# Nanobody mutations against the transcriptional antiterminator Rof

Target, Rof from a Flavobacteriales bacterium: MSDYDPIDCSLYDRYEAAATLRQLVELRLTDGTLRTGRIRDLQVRDKVEWMVLDQTPDIRLDMISEMRILM

Starting nanobody, numbered sequentially: QVQLQESGGGLVQAGGSLRLSCTASGRTSIIDLMGWFRQAPGKEREFVATVSKSGSYIDYADSVKGRFTISRDNAKNTVYLQMNSLKPEDTAVYYCAASNIVTPRPRTTYQYWGQGTQVTVSS

Folding the sequences together gives this model.
Amino acid sequence: MSDYDPIDCSLYDRYEAAATLRQLVELRLTDGTLRTGRIRDLQVRDKVEWMVLDQTPDIRLDMISEMRILM
Amino acid sequence: QVQLQESGGGLVQAGGSLRLSCTASGRTSIIDLMGWFRQAPGKEREFVATVSKSGSYIDYADSVKGRFTISRDNAKNTVYLQMNSLKPEDTAVYYCAASNIVTPRPRTTYQYWGQGTQVTVSS
């Protein structure tokens, strides 16, 4: 299994800005799956970067292909 | 429900400068990217410059690098384009654009557009 490579710093900062504002987002994942949720936090656990959202499992930042800010 | 209004266009001699402004209103909290496109007569609209809300992402078209500077004042929901060393080929209608999509790739889709402001550079 390959090591996790952190996402680009400018992209991380843009996700972090949305988390600070507790924004509602629609995420398109790399497998095409859509997830909608309000961002609660970004976390780094064991060198992997995660997005924590309300009432949905945490999502690795490297699996997000698009984040649409809804609210 | 995002409205964009440009200002600052006009007529200027080659080598001169202009500063464009664009103010967003409405649901401005969803905006991440604000930027500028331009369209000259008979040509397709082309990307000029963009900046993210955090300021961490800034990009310019090759044709304007070193001459144009984009900046942003989030308190005023306003983006600026400082255009220096203007050339006749910079003549175009300049459009403000905004996006509520964040992507890990440097490709973005802009959903909100202003009405445009004319910039004319005379030789």
């Amino acid at each position: 299994m390959s090591d996790y490579d952190p996402i680009d710093c400018s992209l991380y900062d843009r996700y972090e800005a949305a988390a600070t504002l507790r924004q509602l987002v629609e995420l398109r994942l790399t497998d095409g799956t859509l997830r909608t949720g309000r961002i609660r936090d970004l976390q780094v656990r064991d060198k992997v970067e995660w997005m924590v959202l309300d009432q949905t499992p945490d999502i690795r930042l490297d699996m997000i292909s698009e984040m649409r800010i809804l609210m | 429900q995002v409205q964009l209004q440009e200002s600052g266009g006009g007529l200027v001699q080659a080598g001169g400068s202009l500063r464009l402004s664009c103010t967003a209103s409405g649901r401005t909290s969803i905006i991440d990217l604000m930027g500028w496109f331009r369209q000259a007569p008979g040509k397709e609209r082309e990307f000029v410059a963009t900046v993210s809300k955090s300021g961490s992402y800034i990009d310019y078209a090759d044709s304007v690098k070193g001459r144009f500077t984009i900046s942003r004042d989030n308190a005023k929901n306003t983006v600026y384009l400082q255009m220096n060393s203007l050339k006749p080929e910079d003549t175009a209608v300049y459009y403000c654009a905004a996006s509520n999509i964040v992507t890990p790739r440097p490709r973005t889709t802009y959903q909100y557009w202003g009405q445009g402001t004319q910039v004319t550079v005379s030789s």

Nothing was measured: all structures and effects on binding are a model's predictions.

## p.Ser29Phe + p.Ile30Gly + p.Arg105Asp

The starting nanobody was the first template, the design to beat. In its CDR1, Ser29 hydrogen-bonded through its backbone to target Gln23, and Ile30 lay against target Ile69 and Met71. CDR3's Arg105 had no lasting contact.

The calculation disfavored this variant. Phe29 kept the bond and reached target Leu70 and Met71, but Gly30 only grazed Rof, Asp105 stayed free, and binder Arg27 lost its bond to target Leu70. The new ring probably could not compensate for these losses.

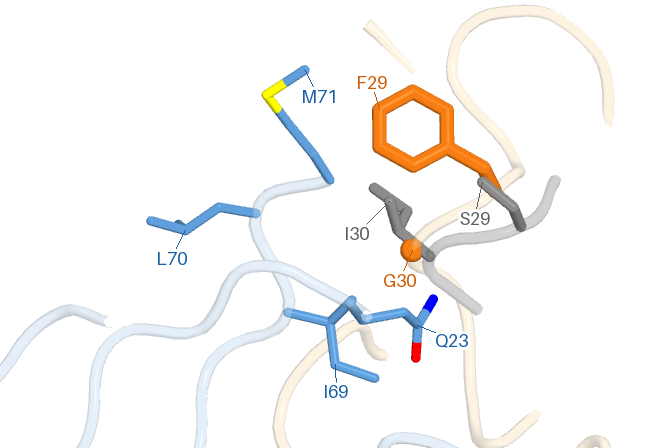
p.Ser29Phe and p.Ile30Gly near target Gln23, Ile69, Leu70 and Met71, with old side chains gray, new ones orange and target residues blue. Throughout, dashed lines are the polar contacts of just the one model drawn; a bond that most other predictions lack is treated as absent in the text.

## p.Leu33Tyr + p.Tyr57Arg

Leu33 in CDR1 brushed target Arg14, while Tyr57 in CDR2 rested on target Ser10.

The calculation was indifferent, so the template stayed. Tyr33 packed against target Arg14, and Arg57 bonded to target Asp8 and Ser10 but brought its positive charge near Arg14. Elsewhere, binder Arg105 gained a salt bridge while Arg27 and Ser56 lost contacts. Gains and losses seemingly cancelled.

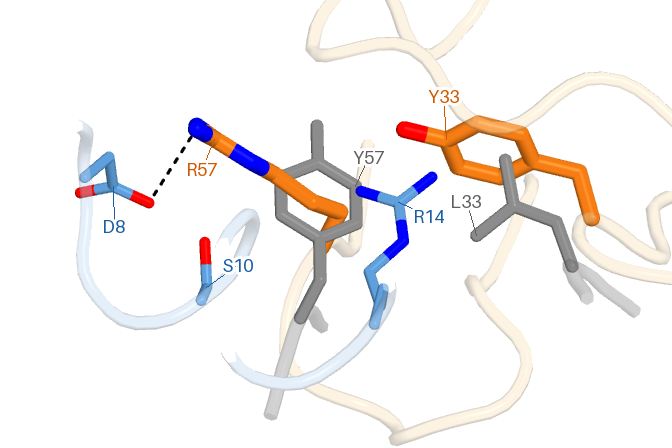
p.Tyr57Arg and p.Leu33Tyr with target Asp8, Ser10 and Arg14.

## p.Asp32Glu + p.Thr103Ser

CDR1's Asp32 formed a salt bridge with target Arg14. CDR3's Thr103 skimmed target Leu11, Arg14 and Ser65.

This variant was favored by the calculation and became the template. Glu32 kept the bridge and packed against target Arg14 and Ile69, plausibly thanks to its extra methylene. Ser103's backbone bonded to that arginine, and binder Tyr57 settled against it too. Either mutation could have driven the gain.

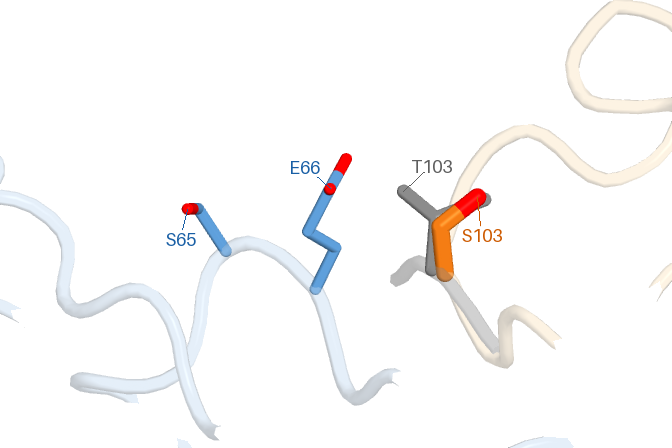
p.Thr103Ser beside target Ser65 and Glu66.

## p.Tyr57Thr + p.Val102Ala

Tyr57 covered target Ser10 and Arg14. Val102 in CDR3 nestled against target Arg14, Tyr15 and Met67, pairing backbones with the methionine.

The calculation strongly disfavored the pair. No reliable binding mode emerged. Alanine can pair backbones but fills less space, so lost packing at 102 was a plausible cause.

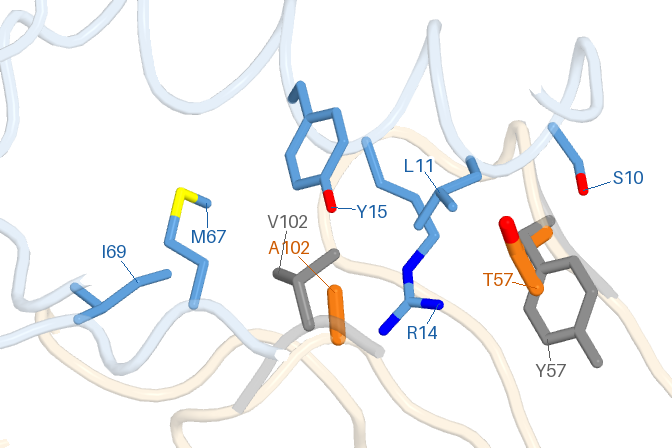
p.Val102Ala and p.Tyr57Thr overlaid on the template's pose, with target Ser10, Leu11, Arg14, Tyr15, Met67 and Ile69.

## p.Leu33Ser + p.Ser103Thr

In this template, Leu33 leaned on target Arg14, which also bonded to Ser103's backbone.

The variant was heavily disfavored, and its placement was uncertain. Since the starting design had tolerated Thr103, suspicion fell on Ser33, probably too small and polar to support the target's arginine.

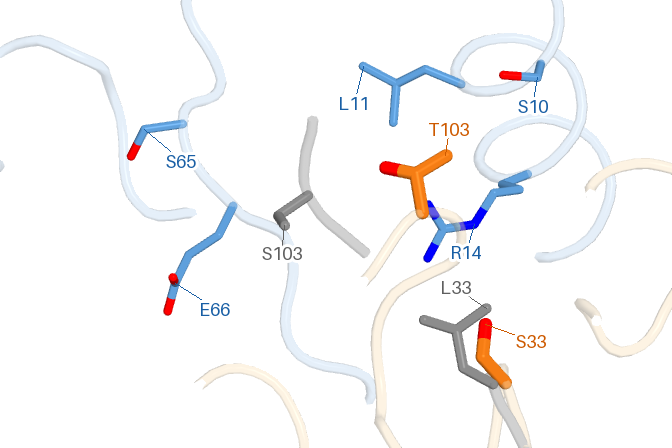
p.Ser103Thr and p.Leu33Ser overlaid on the template's pose, near target Ser10, Leu11, Arg14, Ser65 and Glu66.

## p.Glu32Arg + p.Ile101Pro + p.Pro104Thr

Glu32 bridged to target Arg14 and touched Ile69. In CDR3, Ile101 lay against target Glu66 and Arg68, and Pro104 against target Leu11.

The calculation came out strongly against this combination. It found no dependable pose. Arg32 would be expected to repel target Arg14, and Pro101 might distort the backbone running along Rof's strand.

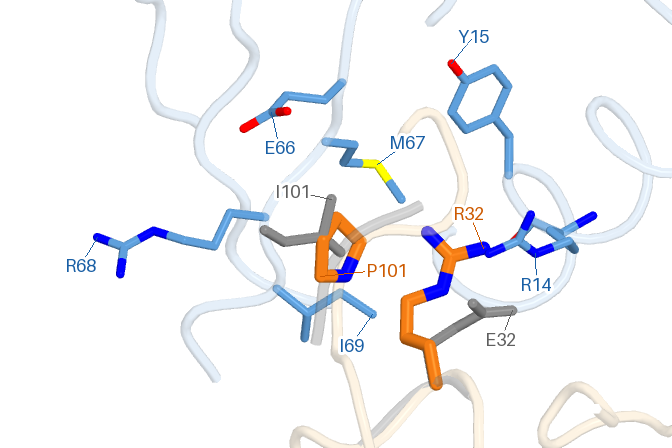
p.Glu32Arg and p.Ile101Pro overlaid on the template's pose, with target Arg14, Tyr15 and Glu66 through Ile69.

## p.Arg27Gly + p.Ile30Leu + p.Ile101Phe

CDR1's Arg27 bonded to the backbone of target Leu70. Ile30 contacted target Ile69 and Met71, and Ile101 target Glu66 and Arg68.

These mutations were sharply disfavored, leaving no credible complex. Glycine cannot supply arginine's side-chain bond, and both isoleucine replacements changed shapes that may have suited Rof's strand.

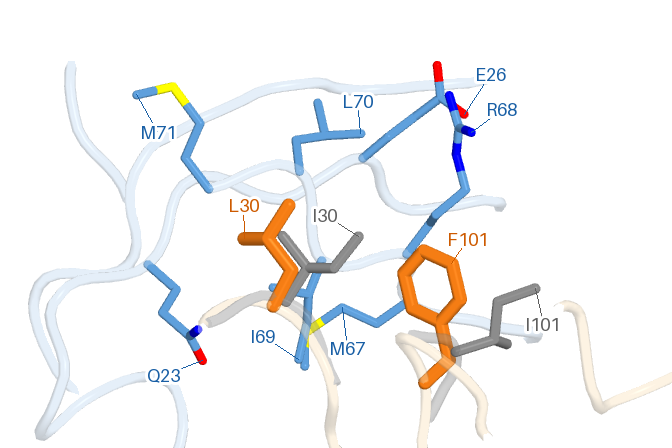
p.Ile101Phe and p.Ile30Leu overlaid on the template's pose, near target Gln23, Glu26 and Met67 through Met71.

## p.Ser56Asn + p.Asn100Thr

CDR2's Ser56 touched target Asp13. CDR3's Asn100 held the backbone of target Ile69 through both its own backbone and its side chain.

The calculation disfavored the variant by a wide margin. The nanobody shifted, neither new residue kept a stable contact, and binder Ser52 left target Arg14. The shorter threonine probably could not reproduce asparagine's anchoring.

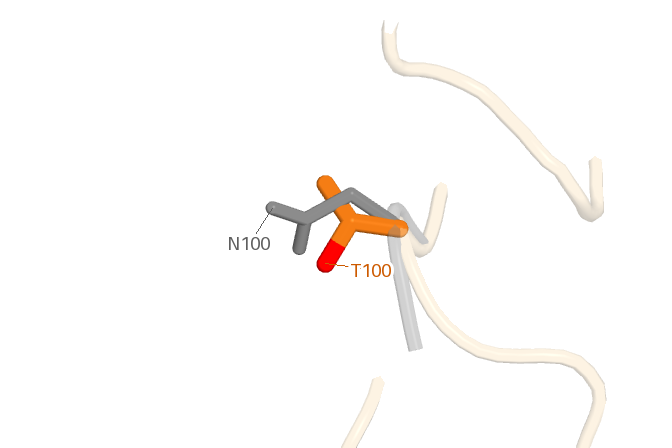
p.Asn100Thr, with the old binder overlaid on the new pose and no target residue close enough to draw.

## p.Asn100Leu + p.Ser103Gly

Asn100 was hydrogen-bonded to target Ile69, and Ser103's backbone to target Arg14.

Here the calculation was strongly unfavorable. The nanobody could not be placed with confidence. Leucine resembles asparagine in size but lacks its hydrogen-bonding amide, and glycine may have loosened the loop.

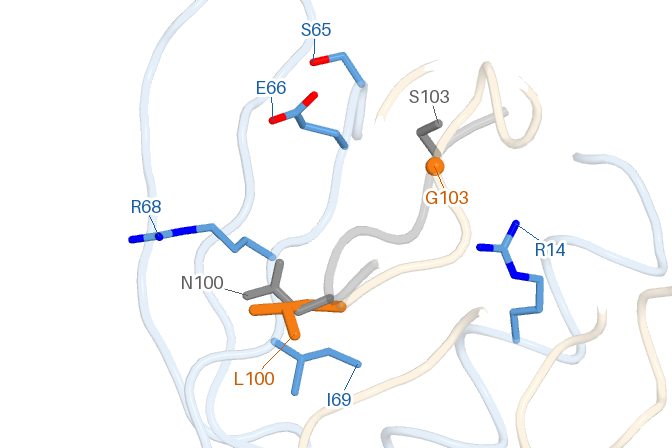
p.Asn100Leu and p.Ser103Gly overlaid on the template's pose, with target Arg14, Ser65, Glu66, Arg68 and Ile69.

## p.Glu32Thr + p.Ser56Asn

Glu32 engaged target Arg14 and Ile69, while Ser56 sat against target Asp13.

The pair was disfavored by the calculation. Asn56 gained a hydrogen bond to target Asp13, but Thr32 retained only target Ile69. A neutral bond was likely poor compensation for the salt bridge.

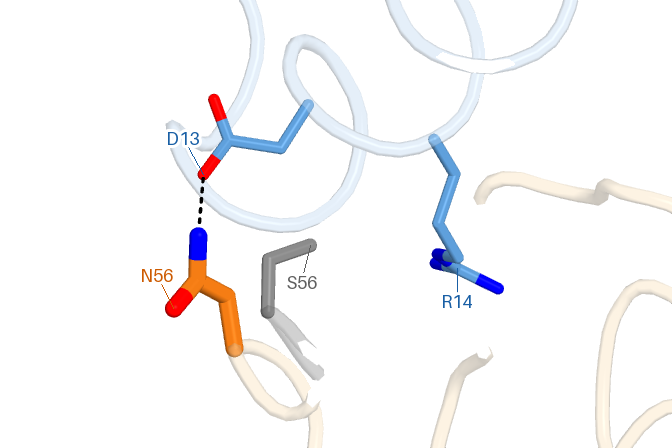
p.Ser56Asn near target Asp13 and Arg14.

## p.Asn100Met + p.Ile101Leu

These neighbors followed Rof's strand, Asn100 bonding to target Ile69 and Ile101 contacting target Glu66 and Arg68.

The calculation strongly disfavored the change. No trustworthy pose remained. Methionine cannot replace the amide's bond, and leucine lacks the beta branching that suits an extended backbone, so both may have contributed.

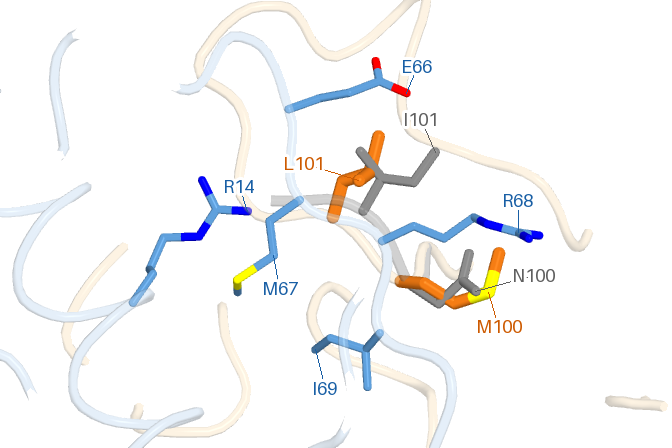
p.Asn100Met and p.Ile101Leu overlaid on the template's pose, with target Arg14 and Glu66 through Ile69.

## p.Tyr57Ile + p.Ser103Tyr

Tyr57 lay over target Ser10 and Arg14, and Ser103's backbone bonded to the latter.

This variant was heavily disfavored. Yet Ile57 and Tyr103 preserved those interactions, so the contacts did not explain the drop.

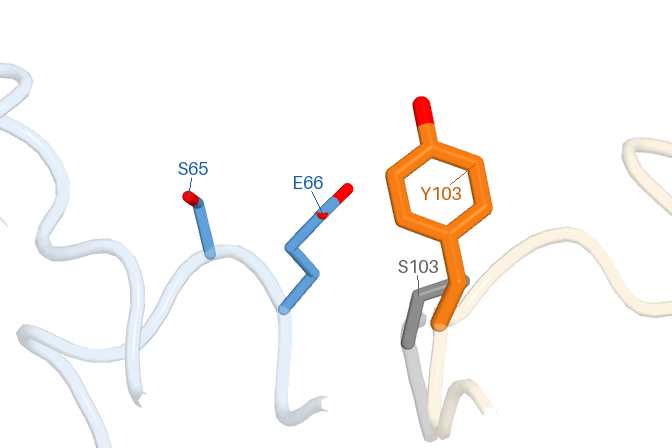
p.Ser103Tyr beside target Ser65 and Glu66.

## p.Pro104Arg + p.Arg105Asp

Pro104 rested on target Leu11, while Arg105 had no persistent partner.

The calculation favored this pair, making it the new template. Arg104 kept the packing on target Leu11 and added a hydrogen bond to the backbone of target Ile64. Arginine's hydrocarbon stem and polar tip probably suited these two jobs. Asp105 made no steady contact, though an indirect contribution remained possible.

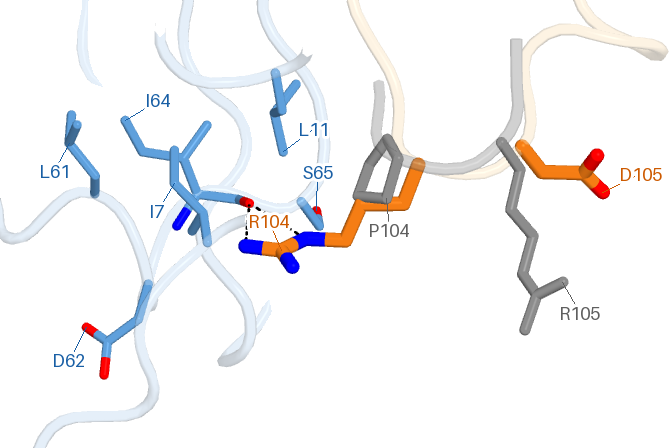
p.Pro104Arg and p.Arg105Asp near target Ile7, Leu11, Leu61, Asp62, Ile64 and Ser65.

## p.Lys53Trp + p.Tyr57Thr + p.Thr109Asn

In CDR2, Lys53 only grazed target Leu21, and Tyr57 lay on target Ser10. CDR3's Thr109 had no regular contact.

Favored by the calculation, all three mutations passed into the template. Trp53 covered target Ala17 and Leu21, a nonpolar helical patch likely better suited to a ring than to lysine's charge. Asn109 bonded to target Glu66, and Ser103's backbone regained its bond to target Arg14. Thr57 made only glancing contact, and its tolerance here pointed to p.Val102Ala as the earlier liability.

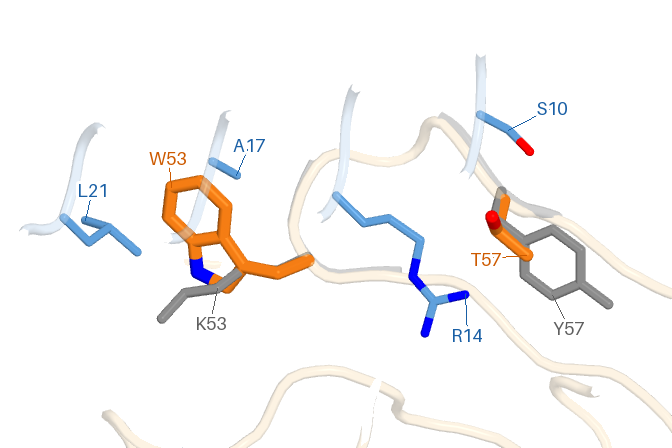
p.Tyr57Thr and p.Lys53Trp with target Ser10, Arg14, Ala17 and Leu21.

## p.Arg27Phe + p.Ser103His

Arg27 bonded to target Leu70's backbone, and Ser103's backbone to target Arg14.

The calculation strongly disfavored these mutations. His103 kept its bond and touched target Glu66, but Phe27 found no partner. Binder Ser29, Ile30 and Ser56 also lost contacts. Removing the arginine may have released CDR1, or the larger residue at 103 may have disturbed the fit.

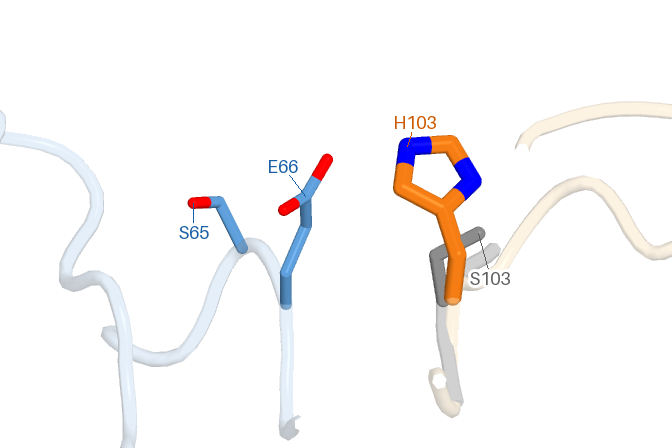
p.Ser103His beside target Ser65 and Glu66.

## p.Ser29Asp + p.Ile101Asp + p.Asn109His

Ser29's backbone bonded to target Gln23, Ile101 packed against target Glu66 and Arg68, and Asn109 bonded to that glutamate.

The variant was strongly disfavored, with no convincing pose. Asp101 would trade nonpolar packing for a negative charge near target Glu66, a plausible but unisolated cause.

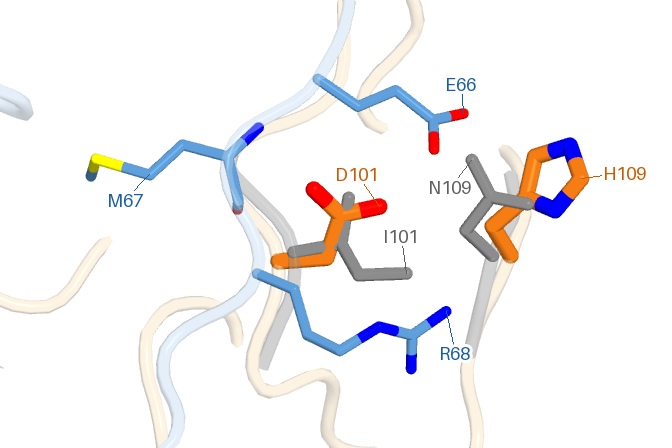
p.Ile101Asp and p.Asn109His overlaid on the template's pose, with target Glu66, Met67 and Arg68.

## What the predictions favor against Rof

The best design carried p.Asp32Glu + p.Lys53Trp + p.Tyr57Thr + p.Thr103Ser + p.Pro104Arg + p.Arg105Asp + p.Thr109Asn. The calculation favored it greatly over the start and modelled its interface confidently.

Final nanobody: QVQLQESGGGLVQAGGSLRLSCTASGRTSIIELMGWFRQAPGKEREFVATVSWSGSTIDYADSVKGRFTISRDNAKNTVYLQMNSLKPEDTAVYYCAASNIVSRDPRTNYQYWGQGTQVTVSS

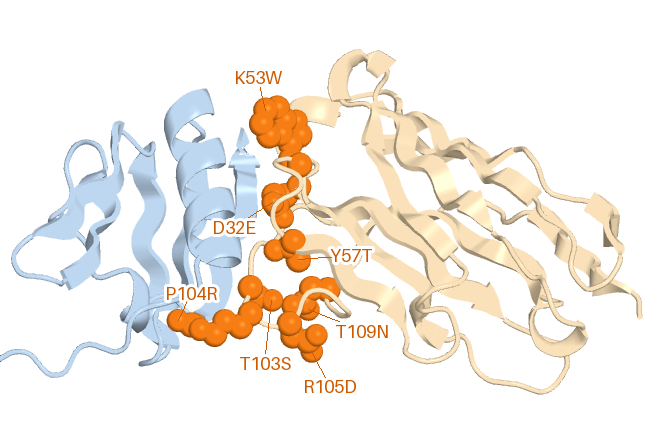
The final complex, with Rof pale blue, the nanobody pale orange and side chains differing from the start as orange spheres.

Because mutations came in groups, individual preferences remain inferences. The predictions favor a CDR3 paired with the target's strand at Met67 and Ile69, using an amide at binder position 100 and branched hydrophobic residues at 101 and 102. Alongside it, binder Arg27 and Ile30 hold the target's Leu70 backbone and its Ile69 and Met71 side chains.

Target Arg14 appears to want an acid at binder position 32, packing from 33 and a backbone bond from a small residue, preferably serine, at 103. At the margins, the predictions favor binder Trp53 over target Ala17 and Leu21, binder Arg104 spanning target Leu11 and Ile64, and binder Asn109 facing target Glu66.

They argue against replacing binder residues 100 to 102, removing Arg27, shrinking 30 or 33, neutralizing or reversing the charge at 32, and placing a ring at 103.